Substitutions in a minibinder against a DUF1018 domain-containing protein

The target is a DUF1018 domain-containing protein, or possibly one domain of it, and the binder is a helical minibinder of 94 residues.

Target sequence: MQIDINSRKQLNKPENYAAFYSLLNRLPTSDRDALKESIVSQYTEGRTTSLRDMTLKEYSAAVSAMQKLVPPTYQEQLRKILRQKRSAVLHQMQLLGIDTADWDRVNAFCRDSRIAGKEFRELDCEALDTLQVKLRAIRRKRENKQQ

Starting binder: DDDDEEERLEEEKEKLRQALELLARMEEEDVDEEDRREIKPQRRRHKVKFEHVDSPGQVSQVLAELYRILFKFARRRERRRRRRRRRRRRRRRR

Modelled complex:
């Protein structure tokens, strides 16, 4: 039973290499290992082909270049948009007095066929847009009646 | 087996087409940065010929060369941007 105490912060080294591999996997290539070695060699001016031998400056420059080559995927763009629309709808529900920390309440509200007919997590972007418009209309009706 | 190799060849060619689009996009961005100054028409110097690529191995070699060019281009672009930032900082300090 041995505790590893060699986890000291190493100067000029990245904490992990996940960002590099995530980007590498998104570049169209026939041989990912050869592409990795080519990128590492280029950014270390021929010194090494090993990621672990790169300085933080060299690694950051390589990752930055790879990020500029690999635009966000359609799925990544959709997930971001979905997250934004979900947040907007939840905000409208909060303004109507729904406790959005209680998922049973949120889903029960959305299951009503006059509201969405589906649970909140099942709503796609178009359904969320439609729901947001409905929630705003409901709020306007309540405000007008109270005047 | 010949059908499998033809399918592999088409898959590899598609990867090459996608990588060529990356190069074209990067070259367009570089031209846009130079357009506001003194820009001469510039021929593309890195042409990839498809008519002699008859196997997945040949496509793989061309693809590897294309990526070498892409990252060389990205490094040159980053060096130019760093030189511009250094000049702006020196002007401010004077």
């Amino acid at each position: 039973m041995q505790i590893d105490i060699n986890s000291r912060k190493q100067l000029n080294k990245p904490e992990n290499y996940a960002a590099f591999y995530s980007l590498l996997n998104r570049l169209p290539t026939s041989d990912r290992d050869a592409l990795k070695e080519s990128i590492v060699s280029q950014y270390t001016e021929g010194r090494t082909t090993s990621l672990r031998d790169m300085t933080l400056k060299e690694y950051s420059a390589a990752v930055s270049a790879m990020q500029k080559l690999v635009p966000p995927t359609y799925q990544e763009q959709l997930r971001k948009i979905l997250r934004q629309k979900r947040s907007a709808v939840l905000h409208q529900m909060q303004l109507l007095g729904i406790d959005t920390a209680d998922w049973d309440r949120v889903n029960a509200f959305c299951r009503d066929s006059r509201i969405a007919g589906k649970e909140f997590r099942e709503l796609d972007c178009e359904a969320l847009d439609t729901l947001q418009v409905k929630l705003r209309a409901i709020r306007r009706k309540r405000e007008n009646k109270q005047q | 087996d010949d059908d499998d190799e033809e399918e592999r060849l088409e898959e590899e060619k598609e990867k090459l087409r996608q990588a060529l689009e990356l190069l074209a996009r990067m070259e367009e961005e570089d031209v846009d940065e130079e357009d506001r100054r003194e820009i001469k028409p510039q021929r593309r110097r890195h042409k990839v010929k498809f008519e002699h690529v008859d196997s997945p191995g040949q496509v793989s070699q061309v693809l590897a060369e294309l990526y070498r060019i892409l990252f060389k281009f990205a490094r040159r672009r980053e060096r130019r941007r760093r030189r511009r930032r250094r000049r702006r900082r020196r002007r401010r300090r004077r």

The target's site includes a loop from L27 to D31, a helical stretch bearing L35, I39, Q42 and Y43, and another from A61 to L69. All structures and outcomes here are computed, and none is measured in the laboratory. Each mutant is made from the best design so far and compared with it. Substitutions are always in the binder.

1. Q: What does R to N at position 75, in helix 3, do? A: The predicted effect is strongly negative. R75 lies against the target's Q42 and Y43, whereas the mutant cannot be placed reliably. Asparagine probably lacks the reach or positive charge needed here.

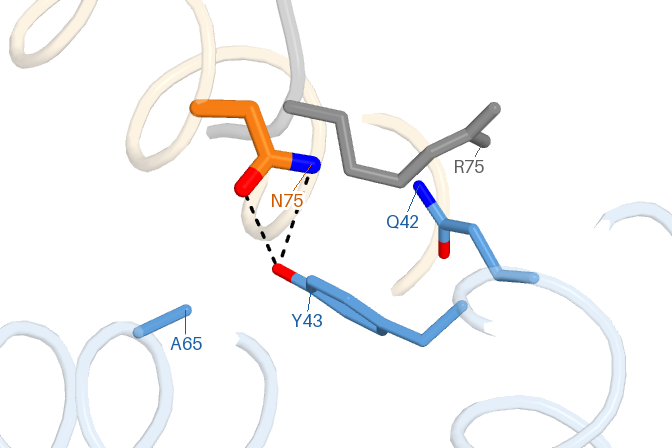
R to N at position 75 near target Q42, Y43 and A65, with the old side chain gray, the new orange and target residues blue. These views use one predicted model apiece and draw its polar contacts as dashes; the text follows the consensus of the predictions, so the two can differ.

2. Q: How does K to R at position 15, in helix 1, fare? A: It comes out far behind in the prediction. K15 rests on target P28 and T29 and hydrogen-bonds to the T29 backbone. With arginine, the binding mode is uncertain. The charge is kept, so the bulkier tip may be the problem.

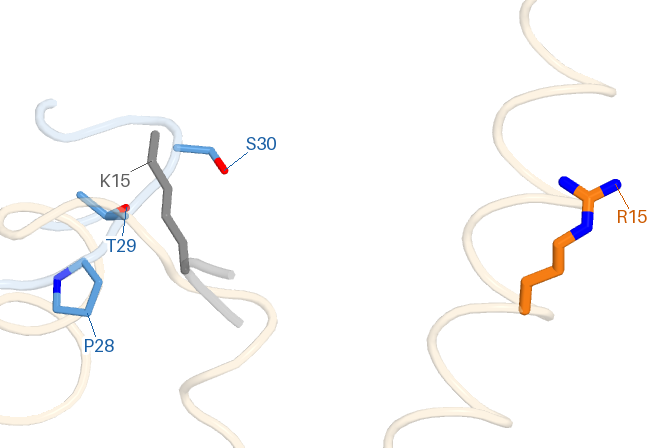
R replacing K15, overlaid on the earlier pose, near target P28, T29 and S30.

3. Q: What follows from L to A at position 63 with R to S at position 81, both in helix 3? A: Predicted binding is greatly reduced, and no dependable complex emerges. Alanine removes most of a side chain that covers target T29 and S30. Serine removes a positive charge near the target's K68, which might be expected to help, but the two effects cannot be separated.

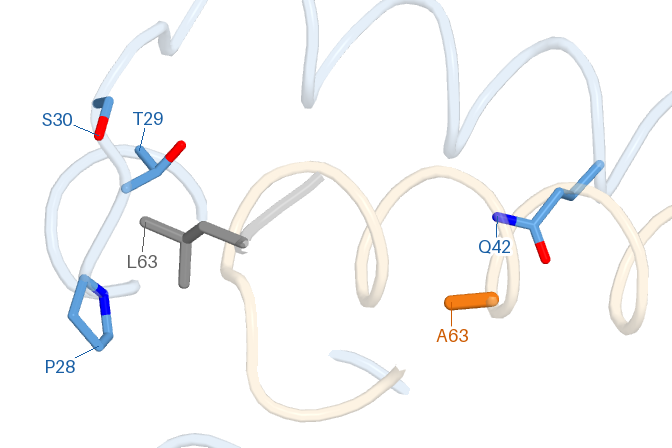
A replacing L63, overlaid on the earlier pose, with target P28, T29, S30 and Q42.

4. Q: What about K to F at position 15? A: The mutant is expected to be a much weaker binder, and its placement is unresolved. A phenyl ring cannot donate lysine's hydrogen bond to the target's T29 backbone. Like arginine, it may be too broad for this spot.

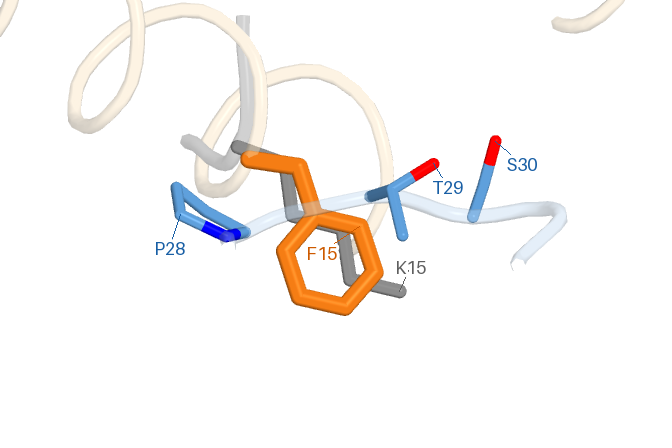
F replacing K15 beside target P28, T29 and S30.

5. Q: How do Y to F at position 67, in helix 3, and R to Q at position 75 perform together? A: The pair is far inferior by the score, with no trustworthy pose. Y67 touches target L27, P28 and L35 and hydrogen-bonds to the P28 backbone. Phenylalanine lacks its hydroxyl, while glutamine shortens and neutralizes the side chain facing target Q42 and Y43. Either could be responsible.

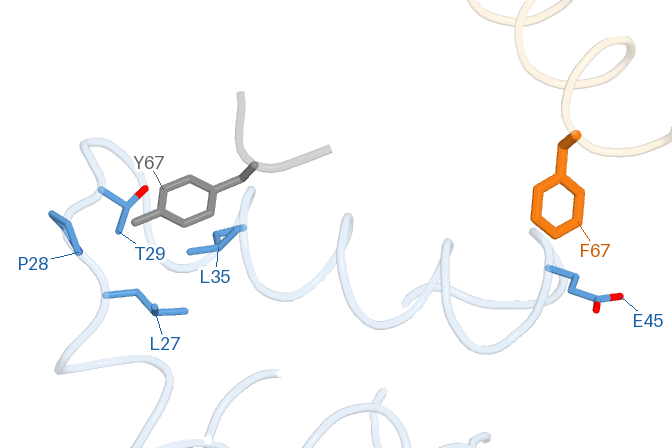
F replacing Y67, overlaid on the earlier pose, with target L27, P28, T29, L35 and E45.

6. Q: What does L to I at position 70, in helix 3, change? A: Predicted binding is improved. Leucine only grazes the target's L69, whereas isoleucine packs against it, perhaps because its earlier branch fits better. The binder's L22 also reaches L69, and R75 gains a hydrogen bond to the target's Q42 backbone. I70 is carried forward.

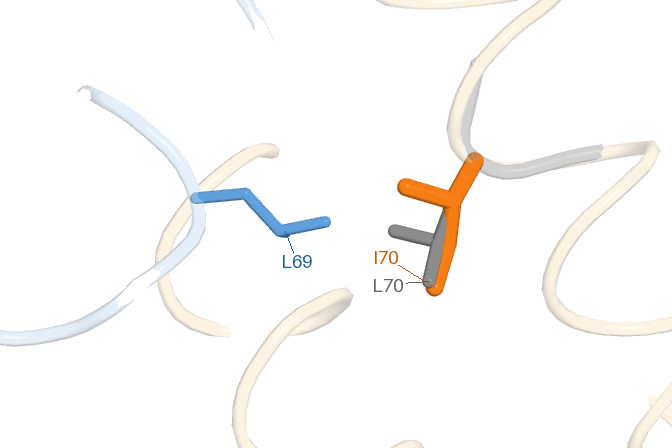
I replacing L70 beside target L69.

7. Q: What happens with Y to N at position 67? A: The predicted effect is sharply negative, and the binder has no settled position. Asparagine can form hydrogen bonds, but is probably too small and polar to replace a ring nestled among target L27, P28 and L35.

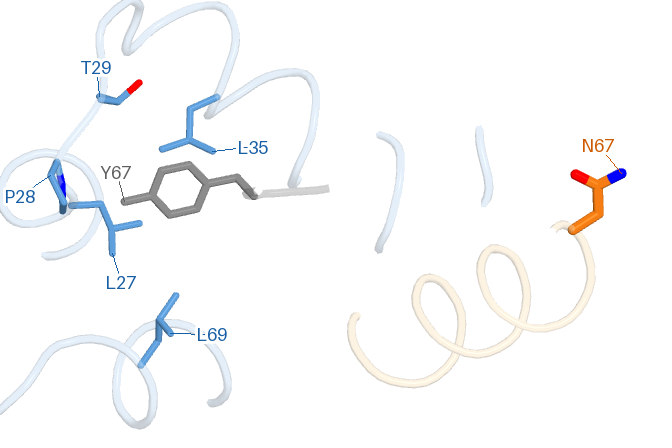
N replacing Y67, overlaid on the earlier pose, with target L27, P28, T29, L35 and L69.

8. Q: How do K to Y at position 15 and Y to I at position 67 fare? A: They come out far behind in the prediction, without a credible pose. Both original residues hydrogen-bond to the backbone of the target's loop, at T29 and P28 respectively. Isoleucine's side chain cannot do so, and tyrosine is much broader than lysine, but neither effect is isolated.

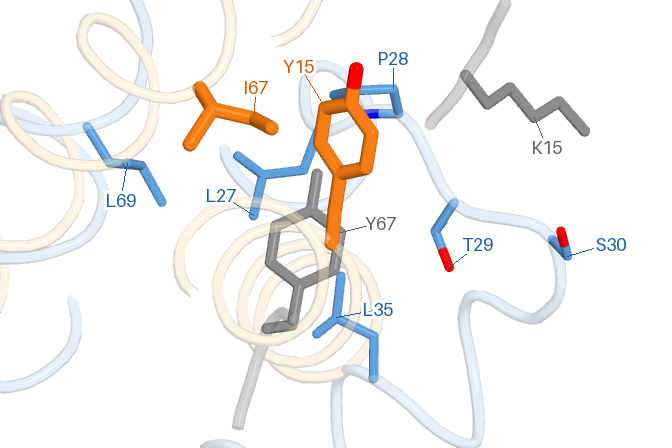
Y replacing K15 and I replacing Y67, overlaid on the earlier pose, with target L27 to S30, L35 and L69.

9. Q: What is the effect of L to F at position 63? A: This mutant is expected to be a far weaker binder. L63 sits against target T29, while the mutant yields no reliable arrangement. The ring plausibly crowds the loop.

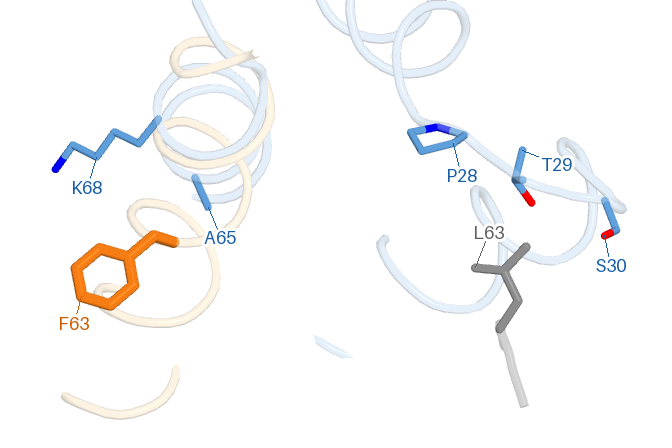
F replacing L63, overlaid on the earlier pose, with target P28, T29, S30, A65 and K68.

10. Q: What do S to K at position 60 and E to Q at position 78, both in helix 3, do? A: The pair comes out ahead in the prediction. S60 hardly reaches target S30, but the longer, positive K60 contacts S30 and D31 and forms a salt bridge with D31. E78 only brushes target K68, whereas the amide of Q78 hydrogen-bonds to target Y43 and the A61 backbone. Either or both may account for the gain, and both are kept.

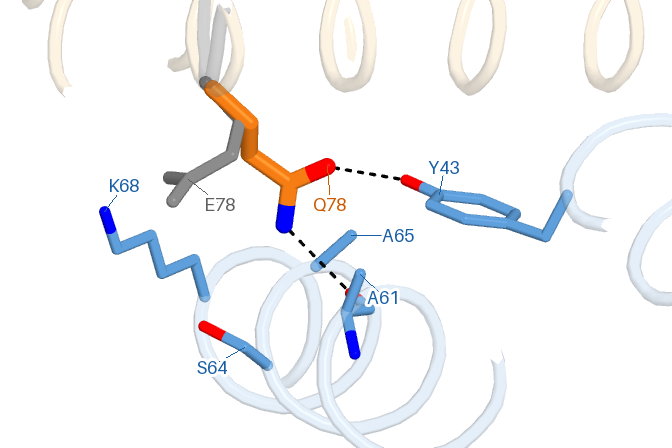
Q replacing E78 among target Y43, A61, S64, A65 and K68.

11. Q: What results from L to I at position 63? A: Predicted binding is essentially unchanged. Leucine's packing on target T29 gives way to glancing contacts with P28, T29 and S30. The binder's K15 loses its P28 contact and T29 hydrogen bond, and K60 its packing on D31, at little apparent cost. Similar size may explain why isoleucine is tolerated. L63 stays.

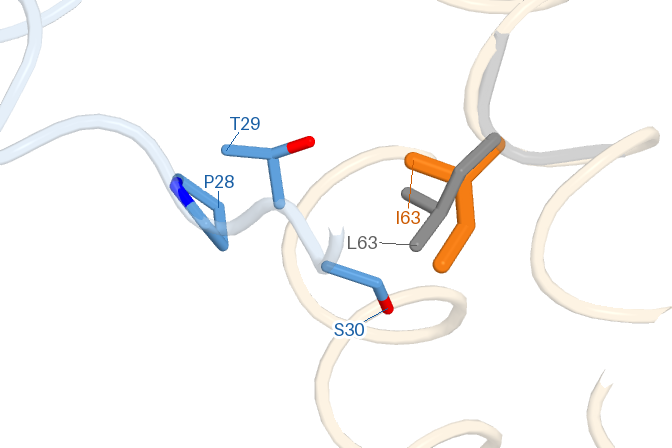
I replacing L63 beside target P28, T29 and S30.

12. Q: How do L to F at position 22, in helix 1, and I to Y at position 70 perform? A: They come out about level in the prediction. F22 keeps leucine's contacts with target P28 and L69 and adds L27, V70 and P71. Y70 still touches L69, and adds packing and a backbone hydrogen bond at target A65. The binder's L23, M26 and Y67 also gain contacts, but K15 loses its packing on P28 and T29, and F71 on L69. Gains and losses may cancel, and neither substitution is kept.

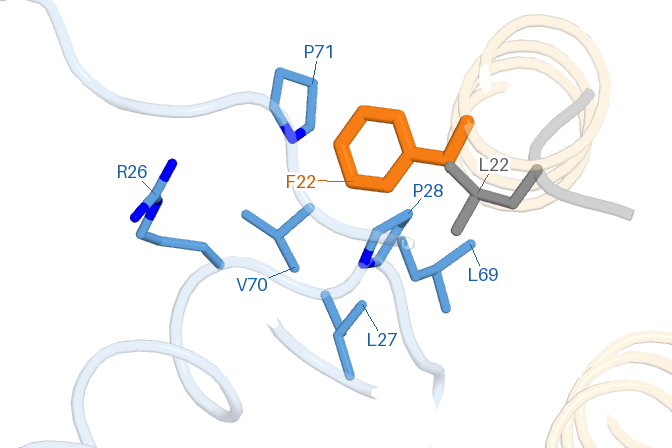
F replacing L22 near target R26, L27, P28, L69, V70 and P71.

13. Q: What does Q to N at position 78 do? A: The mutant is inferior by the score. Q78 hydrogen-bonds to target Y43 and the A61 backbone, while N78 makes no lasting contact. The same amide, on a chain one carbon shorter, apparently cannot reach. Q78 stays.

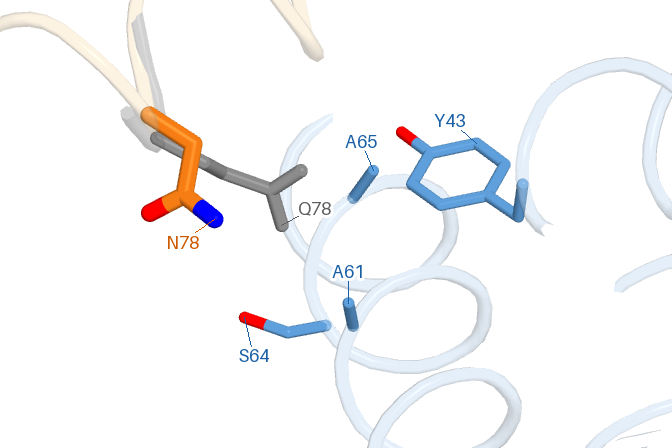
N replacing Q78 near target Y43, A61, S64 and A65.

14. Q: What follows from L to A at position 22 with F to D at position 71, in helix 3? A: Predicted binding is drastically reduced, and the complex cannot be modelled with confidence. Alanine trims a side chain spanning target P28 and L69. Aspartate puts a charge where F71 meets the nonpolar target residues I39, A65, M66 and L69. Both changes plausibly hurt, though their shares are unknown.

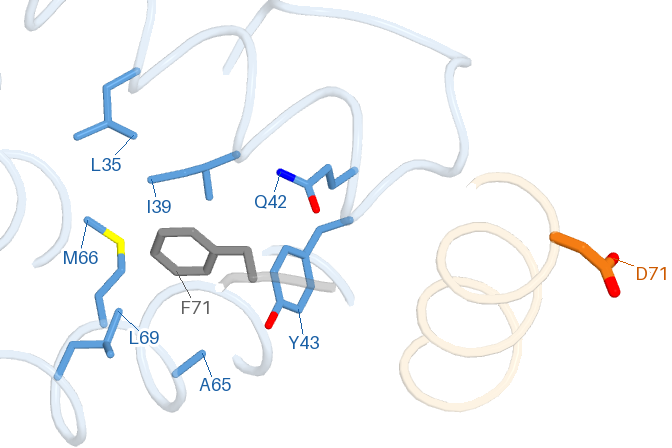
D replacing F71, overlaid on the earlier pose, with target L35, I39, Q42, Y43, A65, M66 and L69.

15. Q: How does R to D at position 75 fare? A: The predicted effect is heavily negative. Arginine lies along target Q42 and Y43 and hydrogen-bonds to the Q42 backbone, while aspartate merely skims Y43. The binder's K60 also loses its salt bridge to D31, and K15 trades target P28 for S30. Like asparagine and glutamine, aspartate lacks arginine's length and positive charge, which may both matter near the target's acidic E45.

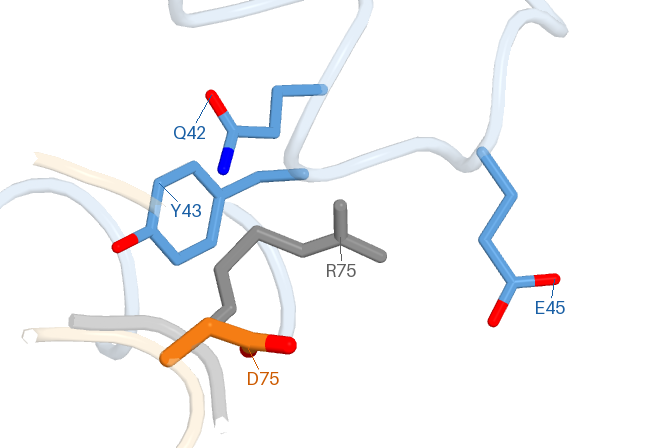
D replacing R75 near target Q42, Y43 and E45.

16. Q: What do L to I at position 22 and K to L at position 49, in helix 2, do? A: The mutant is expected to be a much stronger binder. I22 touches target P28 and L69 just as leucine does, and neither residue at 49 makes a persistent target contact. The contacts therefore do not explain the gain, and neither substitution can be credited alone. Both are carried forward.

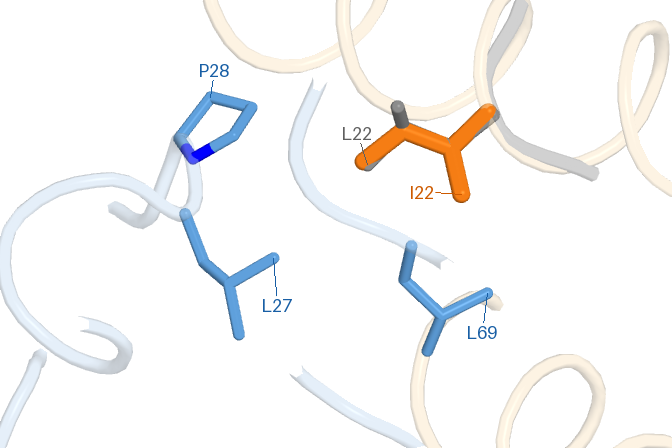
I replacing L22 beside target L27, P28 and L69.

17. Q: What is the effect of F to L at position 73, in helix 3? A: Predicted binding stays about the same. Neither side chain engages the target consistently, which probably explains the tolerance, although the binder's F71 picks up a contact with target L27. F73 stays.

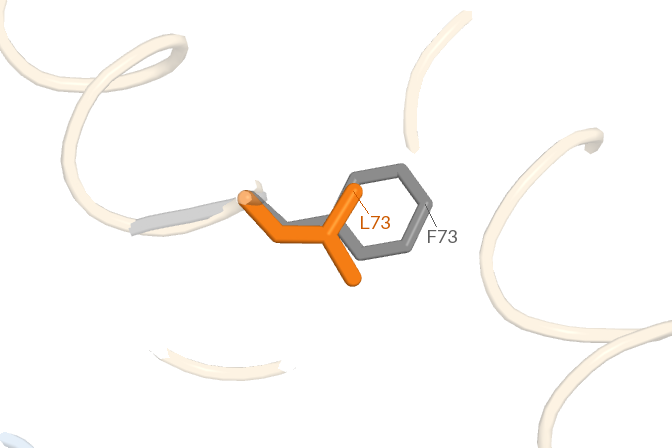
L replacing F73, with no target residue close enough to draw.

The best design overall is mutant 16, which carries I22, L49, K60, I70 and Q78. It is far superior to the start by the score, and its interface is predicted with confidence.

Final binder: DDDDEEERLEEEKEKLRQALEILARMEEEDVDEEDRREIKPQRRRHKVLFEHVDSPGQVKQVLAELYRIIFKFARRRQRRRRRRRRRRRRRRRR

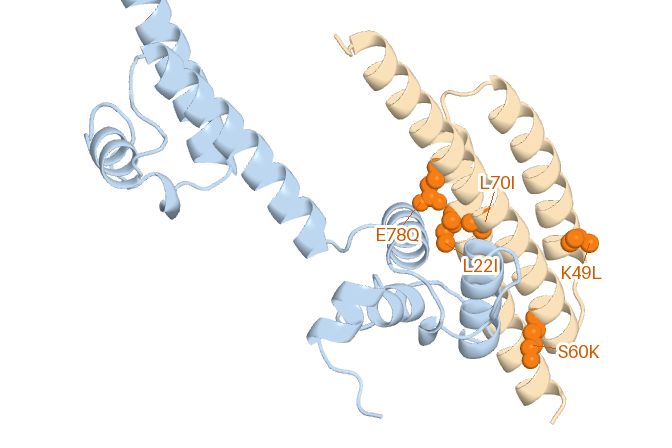
The whole final complex, with the target pale blue, the binder pale orange and side chains that differ from the start as orange spheres.

The predictions favor a binder that holds the target's P28 loop and its neighboring helices together. At the loop, they favor lysine at binder position 15, leucine or isoleucine at 63, and tyrosine at 67, offering both a ring and a hydrogen bond. Lysine at 60 complements target D31, though it is tested only alongside Q78. Around target L69, they favor isoleucine at 70, with nonpolar side chains at 22 and 71, in this design isoleucine and phenylalanine. Near target Y43, they favor long polar residues: arginine at 75, which in the final model also forms a salt bridge with target E45, and glutamine at 78. They disfavor broader side chains at 15, phenylalanine at 63, a small polar residue at 67 and shorter side chains at 75 or 78. A charge at 71 is probably best avoided too.